An isoleucine in a surface loop of snaclec echicetin subunit alpha is the landmark of this binding site, which also takes in a pair of phenylalanines and several charged side chains. The target comes from the venom of the viper Echis carinatus sochureki, and the binder is an 81-residue minibinder. Every structure and binding effect described here is computed, not measured.

Target sequence: DQDCLSGWSFYEGHCYQLFRLKTWDEAEKYCNQWDGGHLVSIESNAKAEFVAQLISRKLPKSAIEDRVWIGLRDRSKREQCGHLWTDNSFVHYEHVVPPTKCFVLERQTEFRKWIAVNCEFKFPFVCKAKIPR

Starting binder: LPFEDLSLKEKYRVFRRRKRLLERALKKAGASAEKRDFIVMYFIQYYHPLIVDDEEGQYLSPEEEEELEEEEAEEEEEEEQ

Co-folded model of the target and the binder:
């Protein structure tokens, strides 16, 4: 069924569109306005190709934003303790406060590799939504 | 003239030139690739809202993109001399 909203692209029963200039959380909330709306997920090589092509068509080479949010974030504020100091003690105290990481695609990798970045940056993003009724 | 008064094409030209110069300076200063990428990312975030100031974005037309690329290629050749 090909009845996506104007400007949206169809792929395997869903509709996709690129939007601009929001933090990861703002982008996810923006995508939520549509039925079943979320930042895009990439579950297969075929879908990765579709998403890369979509971004390439909609994000010109001159665009100053080379990175595009996808619907993946590392929600661990402190990763499960699995690191050891060189003396084999576990790392329980962290003076470093790494932010939760969110993932982008970027032109340098033809929009194929998932790169972790600070979630507070503003990037274009791709929403996934159900076909409107 | 102030940056905000420039045309869209000129804003892109200025931004891209400044970005290129920043990247060269960081590399010449010996910053690691990771550190250079981090610093450049903040540079981009500073200019983002100054150039694209609404949610719909303002992108160059394909013709403007081609013109700018040609002009920049000539500019870069001069910089290397």
């Amino acid at each position: 069924d090909q009845d996506c909203l104007s400007g949206w692209s169809f792929y395997e029963g869903h509709c996709y569109q690129l939007f601009r200039l929001k933090t990861w959380d703002e982008a996810e909330k923006y995508c939520n306005q549509w039925d079943g709306g979320h930042l895009v997920s990439i579950e297969s090589n075929a879908k990765a190709e579709f998403v890369a092509q979509l971004i390439s068509r909609k994000l010109p080479k001159s665009a100053i934003e080379d990175r595009v949010w996808i619907g993946l974030r590392d929600r661990s504020k402190r990763e499960q303790c699995g690191h050891l100091w060189t003396d084999n003690s576990f790392v329980h105290y962290e003076h470093v406060v790494p932010p939760t990481k969110c993932f982008v695609l970027e032109r340098q990798t033809e929009f194929r590799k998932w790169i972790a970045v600070n979630c507070e940056f503003k990037f274009p993003f791709v929403c996934k939504a159900k076909i409107p009724r | 003239l102030p940056f905000e008064d420039l045309s869209l094409k000129e804003k892109y030209r200025v931004f891209r030139r400044r970005k290129r110069l920043l990247e060269r300076a960081l590399k010449k200063a010996g910053a690691s690739a990771e550190k250079r990428d981090f610093i450049v990312m903040y540079f981009i975030q500073y200019y983002h809202p100054l150039i694209v100031d609404d949610e719909e974005g303002q992108y160059l037309s394909p013709e403007e993109e081609e013109e700018l690329e040609e002009e920049e290629a000539e500019e870069e050749e001069e910089e290397e001399q």

The binder meets the target through its three helices and the loop between helices 2 and 3. The landmark isoleucine is target I64, and the phenylalanines are target F121 and F123. Substitutions always refer to the binder, and each mutant is made from, and compared with, the running best.

## Mutant 1: Y12W, E55T, E56Y

Y12 in helix 1 rests on target S62 and I64. In the binder's loop, E55 forms a salt bridge with target K22, and E56 has a backbone hydrogen bond to target R20.

Introduced together into the starting design, Y12W, E55T and E56Y produce a predicted loss in binding. No reliable pose emerges. Removing acids beside basic target residues may hurt, as may the bulkier ring, but the effects cannot be separated.

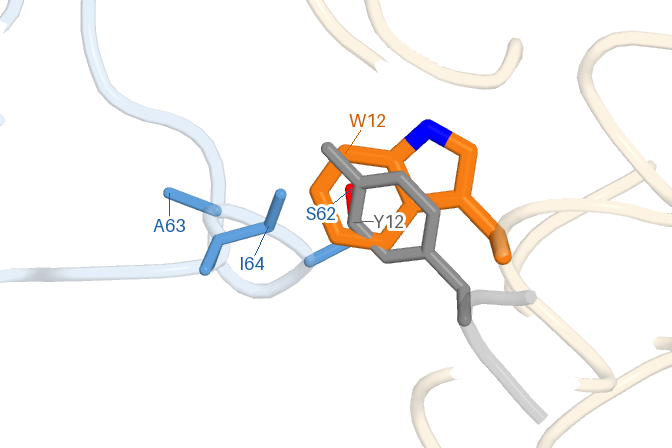
Y12W beside target S62, A63 and I64, with the old side chain gray, the new one orange and target residues blue. Throughout, dashed lines are the polar contacts of just the one model drawn; the text goes by what most predictions agree on, which may be fewer bonds.

## Mutant 2: M41F, Q45R, H48Y

All three sit in helix 2. M41 lies against target R67, F121 and F123. Q45 touches target F121 and hydrogen-bonds to the backbone of K122, while H48 contacts target L21, I64 and E65.

If the binder undergoes M41F, Q45R and H48Y, its complex is expected to form less readily. The model cannot place this mutant with confidence. Each substitution adds bulk to the same helical face, so crowding is plausible.

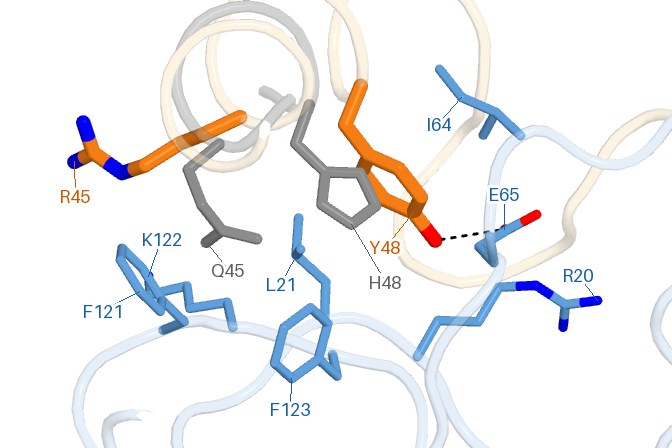
H48Y and Q45R among target R20, L21, I64, E65, F121, K122 and F123.

## Mutant 3: Y12F, I51L, Y59L

Y12 contacts target S62 and I64, and I51 in helix 2 also leans on I64. Y59 in the loop hydrogen-bonds to target R20 and lies against R20, P60 and A63.

Y12F, I51L and Y59L leave the design a weaker binder in the prediction, and its position on the target is uncertain. Both tyrosine hydroxyls disappear, along with the ring at 59, but no single cause is isolated. The starting design remains the running best.

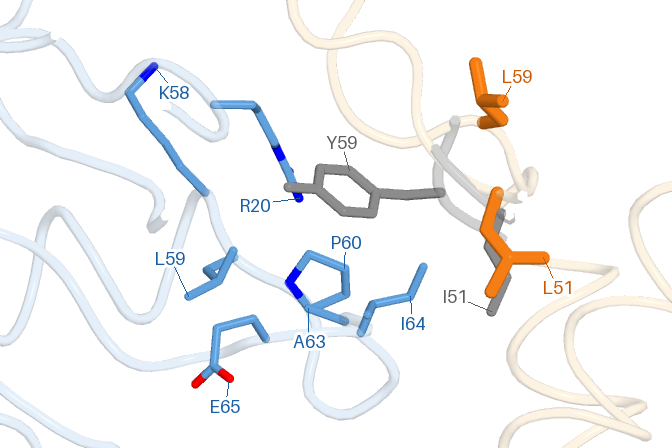
Y59L and I51L near target R20, K58, L59, P60, A63, I64 and E65.

## Mutant 4: F15Y

F15 in helix 1 sets its ring against target I64, and F15Y adds a hydroxyl to that ring.

In this mutant, predicted binding is enhanced, and F15Y is carried forward. The tyrosine stays on I64, while binder Y12 leaves target S62. No new contact explains the gain, though a polar tip may suit a partly exposed ring.

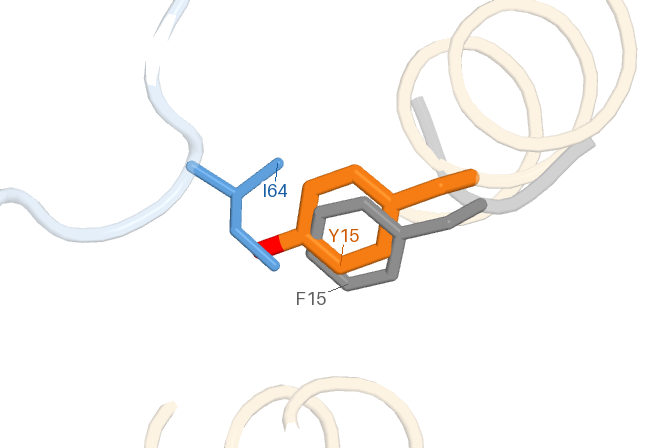
F15Y next to target I64.

## Mutant 5: Q45Y

In the running best, Q45 in helix 2 touches target F121 and K122 and hydrogen-bonds to the K122 backbone.

Introduced into the running best, Q45Y produces a large predicted loss in binding, and no dependable pose is found. A rigid ring probably cannot fit where the slender amide reaches the target's main chain.

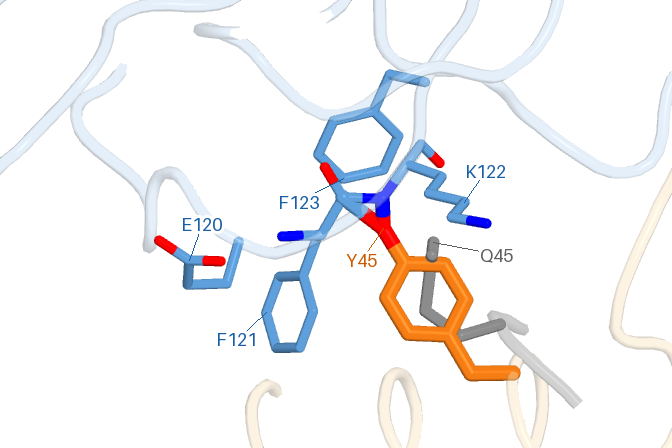
Q45Y beside target E120, F121, K122 and F123.

## Mutant 6: Y59F

Y59 in the loop now hydrogen-bonds to target R20 and E65 and rests on P60, A63 and E65.

If the binder undergoes Y59F, the complex is predicted to form less readily. The phenylalanine lies on target L59, P60 and A63, without the hydrogen bonds. The pose shifts, taking binder Y42 off target F121 and binder H48 off target L21 and E65. The hydroxyl seems to help hold the binder in register.

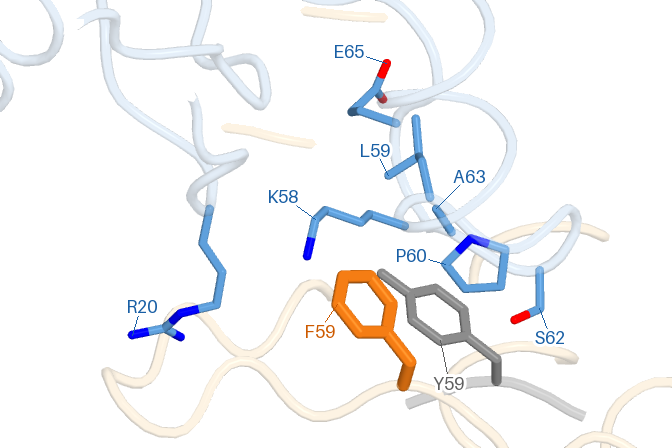
Y59F among target R20, K58, L59, P60, S62, A63 and E65.

## Mutant 7: V52T, E56S, E69D

V52 in helix 2 contacts target I64. E56 in the loop only grazes target R20, and E69 in helix 3 only grazes target K61.

V52T, E56S and E69D leave the design about as good a binder in the prediction, and they are not kept. T52 brushes target E65, S56 makes a backbone hydrogen bond to target R20, and D69 forms a salt bridge with target K61. These polar gains may merely offset the lost packing on I64.

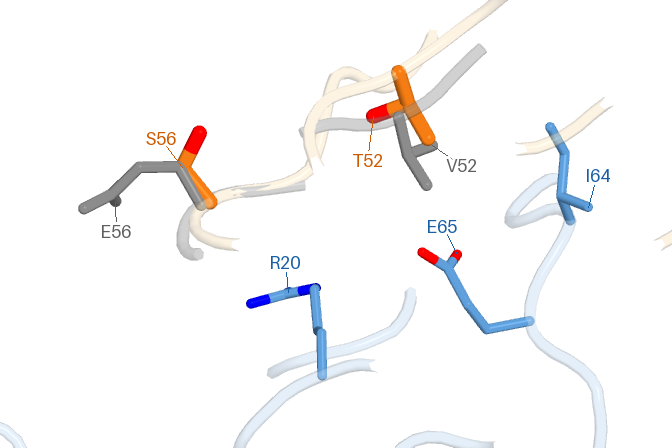
V52T and E56S near target R20, I64 and E65.

## Mutant 8: H48Q

H48 in helix 2 sits against target L21, I64 and E65.

The H48Q mutant shows enhanced binding in the model and becomes the running best. Glutamine keeps L21 and I64 and adds a hydrogen bond to the target's K122 backbone. Binder V52 settles on target L21 and E65, although binder Y12 and I51 lose I64. A flexible amide may fit this mixed polar and nonpolar spot better than a ring.

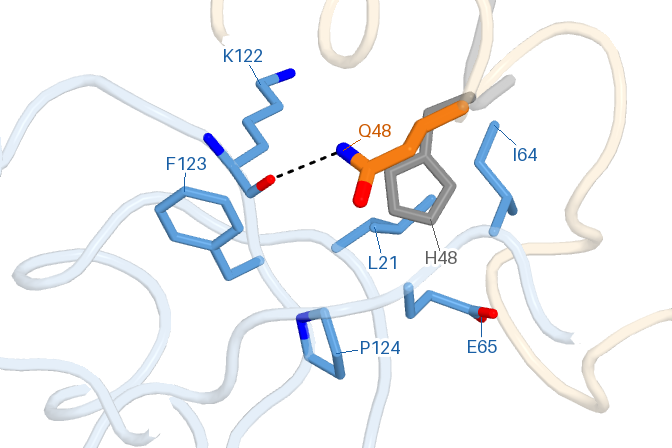
H48Q among target L21, I64, E65, K122, F123 and P124.

## Mutant 9: V52E

V52 in helix 2 now rests on target L21 and E65.

Introduced into the running best, V52E produces a computed loss in binding. The glutamate lies on target A63 and I64 and hydrogen-bonds to the I64 backbone. However, binder D37 loses its salt bridge with target R67, and binder Q45 and Q48 both let go of the target's K122 backbone. In this setting, the new bond appears to cost more than it brings.

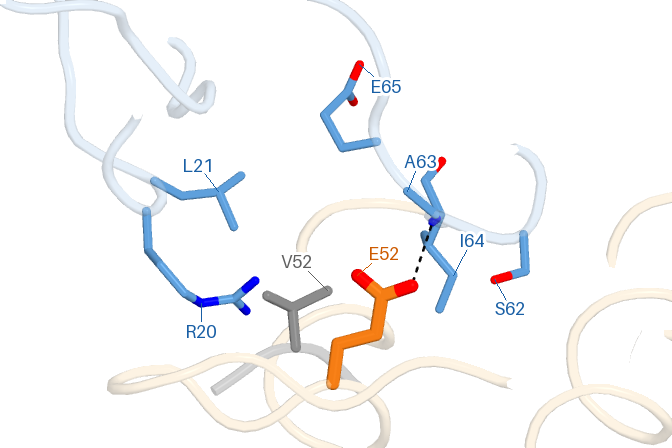
V52E near target R20, L21, S62, A63, I64 and E65.

## Mutant 10: L60F

L60 in the binder's loop makes only glancing contact with target S62.

With L60F, the complex is expected to form less readily. The ring sits more fully on S62, but the hydrogen bonds from binder Q48 to target K122 and from binder Y59 to target R20 disappear. A small polar serine offers a ring little, and making room probably disturbs the rest of the interface.

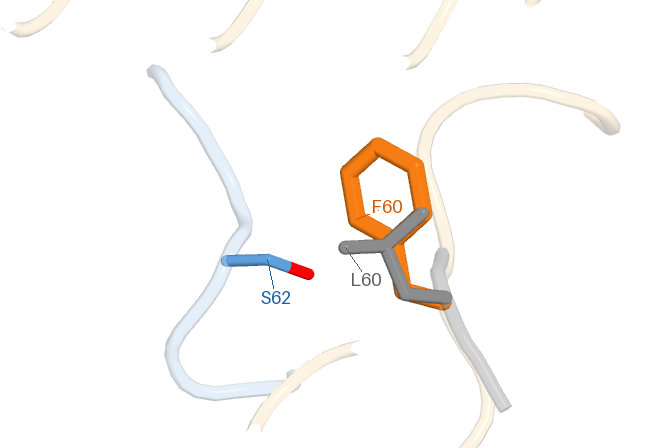
L60F beside target S62.

## Mutant 11: I44A

I44 in helix 2 lightly brushes target I64, D66 and R67.

I44A leaves the design a weaker binder by prediction. Alanine just reaches target I64 and E65. Binder Q48 loses its bond to target K122, binder V52 leaves target L21 and E65, and binder D37 comes near the like-charged target E106. Trimming this side chain may let the helix settle less favorably here.

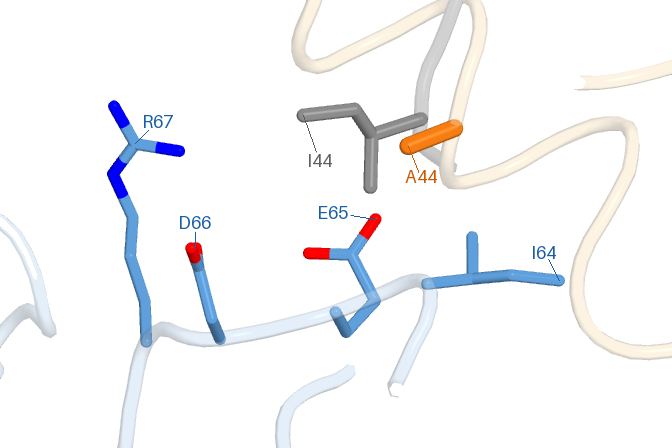
I44A near target I64, E65, D66 and R67.

## Mutant 12: Y12F

Y12 in helix 1 currently lies against target A63. Here Y12F is made on its own.

Modelled binding of this mutant is diminished. The ring moves to target I64, and binder K19 gains a salt bridge with target D66. Meanwhile binder Y59 loses target E65, and binder D37 approaches the acidic target E106. The hydroxyl had no hydrogen bond to the target, so its benefit is probably indirect.

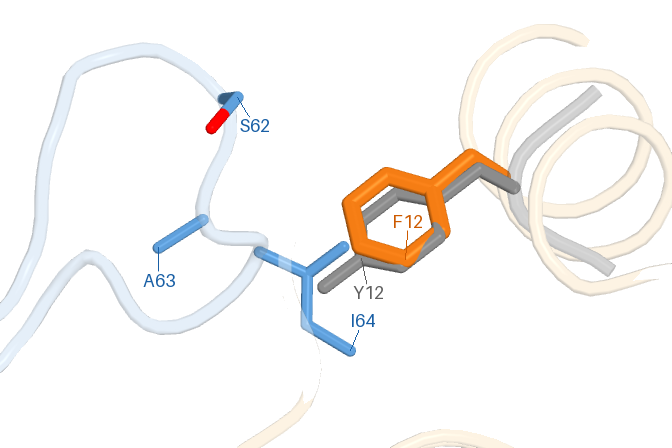
Y12F beside target S62, A63 and I64.

## Mutant 13: R16F

R16 in helix 1 only just reaches target S62.

Introduced into the running best, R16F produces a predicted loss in binding. The phenylalanine lands on target I64, as do binder Y12, I51 and V52. The contacts do not explain the loss, but more packing around I64 is evidently not enough in itself.

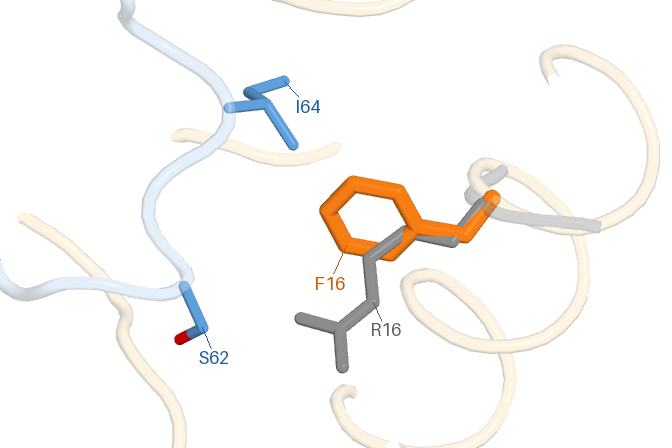
R16F near target S62 and I64.

## Mutant 14: M41Q

M41 in helix 2 lies across target R67, F121 and F123.

If the binder undergoes M41Q, the complex is predicted to form more readily, and this mutant becomes the running best. Glutamine keeps both phenylalanines and gives up R67, while binder I44 closes on target I64. A side chain of similar length with a polar tip may suit this border between aromatic and charged surface.

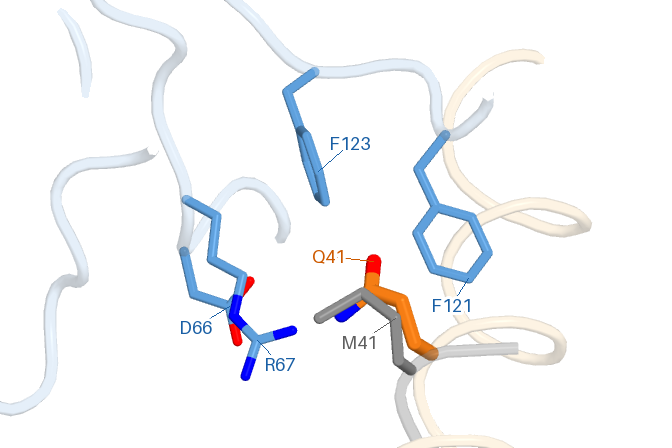
M41Q among target D66, R67, F121 and F123.

## Mutant 15: E65L

The binder's own E65, in helix 3, rests on target S62.

E65L leaves the design an about equally good binder in the model and is not adopted. Leucine touches target K61 as well as S62. At target I64, binder Y12 and I51 gain contact and binder I44 loses it. The charge at position 65 seems to matter little.

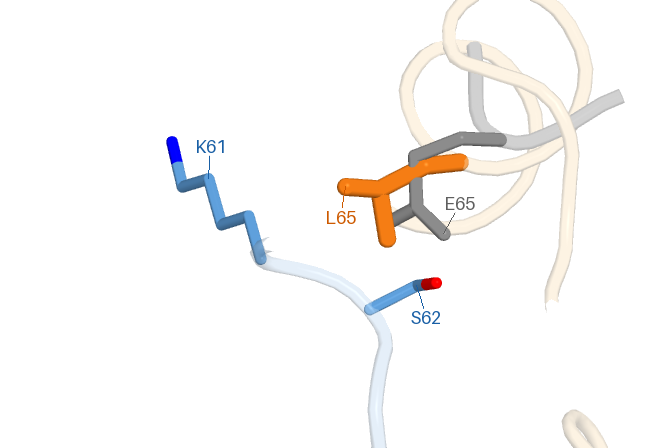
Binder E65L beside target K61 and S62.

## Mutant 16: L60Y

L60 in the loop still only skims target S62.

In the L60Y mutant, predicted binding is greatly diminished. Tyrosine presses on S62, and binder Y12 gains a hydrogen bond to the target's I64 backbone, but binder I44 comes off I64 and binder Y59 no longer packs against target E65. As with phenylalanine, a ring here seems to unsettle other contacts, though the size of the loss is unexplained.

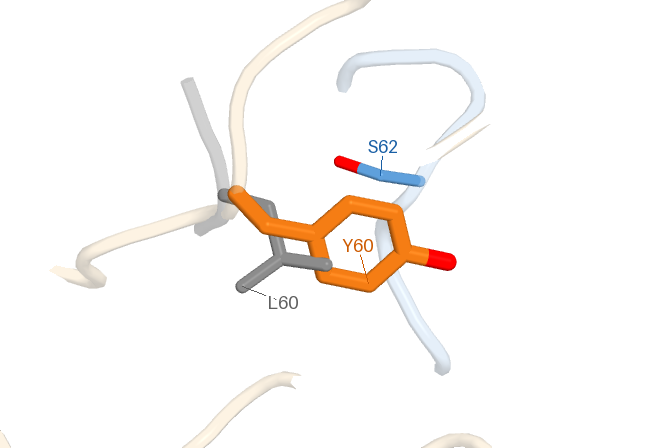
L60Y next to target S62.

## Mutant 17: K35R

K35 in helix 2 has no lasting contact with the target.

Introduced into the running best, K35R produces essentially no net change in predicted binding and is set aside. Arginine also stays clear of the target, so exchanging one positive side chain for another probably changes little.

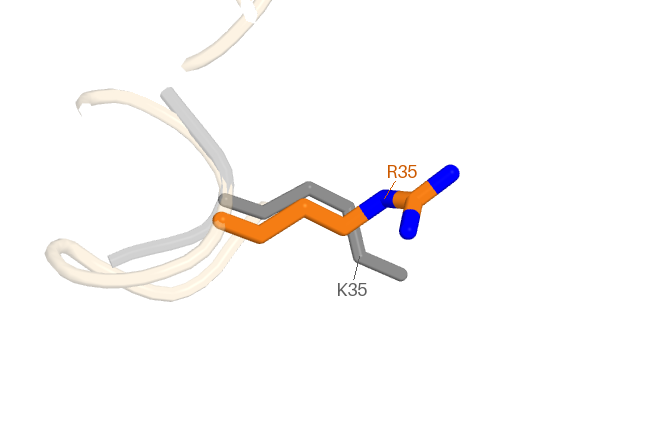
K35R, with no target residue close enough to be drawn.

## Mutant 18: Y42K, I44S, V52E

All three lie in helix 2. Y42 contacts target F121, I44 contacts target I64, and V52 contacts target L21 and E65.

If the binder undergoes Y42K, I44S and V52E, the complex is expected to form more readily, and all three are carried forward. K42 still lies on F121, and S44 grazes target I64 and E65. E52 rests on target A63 and I64 and bonds to the I64 backbone. Binder E34 gains a salt bridge with target K101, while binder Q48 loses its bond to target K122.

V52E alone lowered predicted binding in an earlier background, as did shrinking I44 to alanine. The gain may therefore depend on the combination or on the M41Q now present, and no one substitution can take the credit.

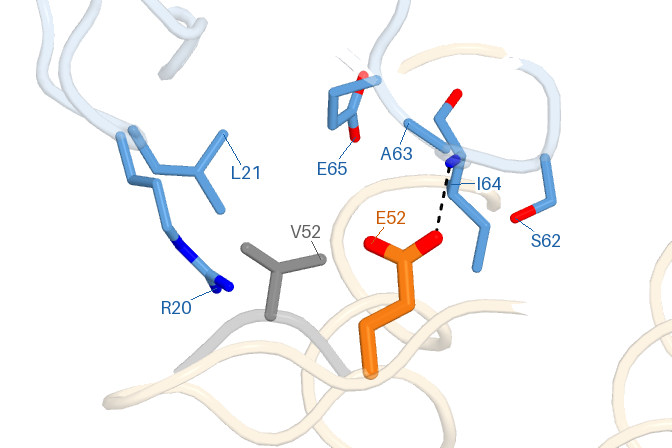
V52E beside target R20, L21, S62, A63, I64 and E65.

## Mutant 19: K42L, Q48W, D54G

In helix 2, K42 lies on target F121, and Q48 on target L21 and I64. D54 in the loop has a backbone hydrogen bond to target R20.

K42L, Q48W and D54G leave the design a much weaker binder in the prediction. L42 keeps F121, G54 keeps the backbone bond, and W48 spreads over target R20, L21, I64 and E65. The contacts give no clear cause. Tryptophan may crowd the site, or glycine may loosen the loop while removing an acid near R20.

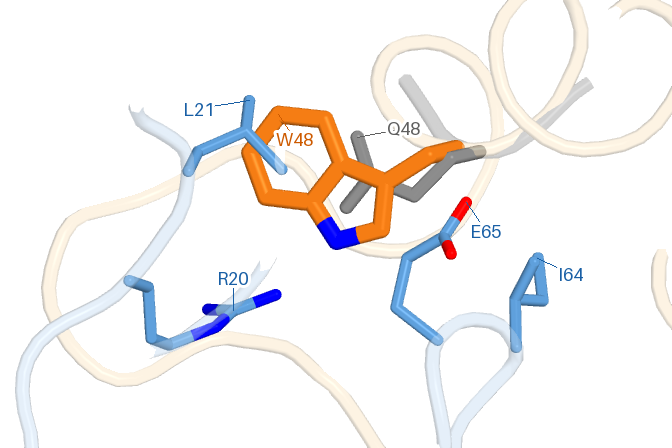
Q48W among target R20, L21, I64 and E65.

## What the predictions favor

The overall best is mutant 18, which carries F15Y, M41Q, Y42K, I44S, H48Q and V52E. It is predicted to bind far better than the starting design, and its interface is modelled with confidence.

Final binder: LPFEDLSLKEKYRVYRRRKRLLERALKKAGASAEKRDFIVQKFSQYYQPLIEDDEEGQYLSPEEEEELEEEEAEEEEEEEQ

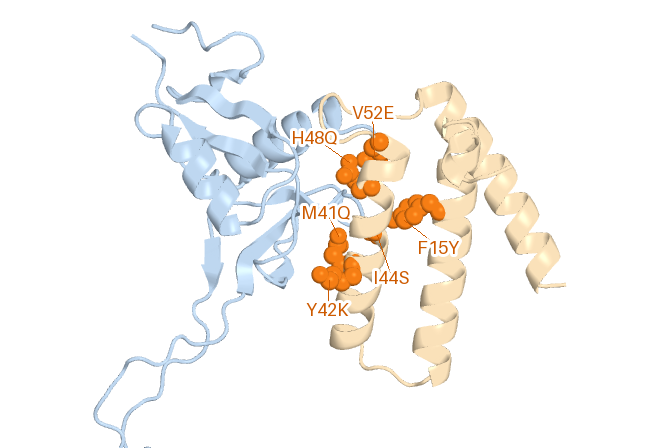
The whole final complex, with the target pale blue, the binder pale orange and the side chains that differ from the start as orange spheres.

The predictions favor surrounding target I64 with side chains that mostly combine a nonpolar body with a polar tip. Binder Y12, Y15, Q48, I51 and E52 do this job, with tyrosine preferred to phenylalanine at 12 and 15, and glutamine to histidine at 48. E52 also bonds to the I64 backbone, but is favored only in the company of other substitutions.

Target F121 is covered by binder F38, Q41 and K42. Glutamine is preferred to methionine at 41, where it also touches target F123 and, in the final model, hydrogen-bonds to target E65. In the binder's loop, position 59 calls for a tyrosine, with its ring on target P60 and A63 and its hydroxyl toward R20. Binder D53 and D54 add backbone hydrogen bonds to that arginine. Acids answer the target's other positive charges, with binder E34, D37 and E69 pairing with target K101, R67 and K61 respectively.

The predictions argue against new aromatic rings at binder positions 16, 45 and 60, and against stripping the hydroxyl from Y12 or Y59. Rings at 41 and 48 are also suspect, although the new ones appear only in combinations. Above all, the predictions discourage gaining a local contact at the expense of the hydrogen bonds and salt bridges that hold the pose.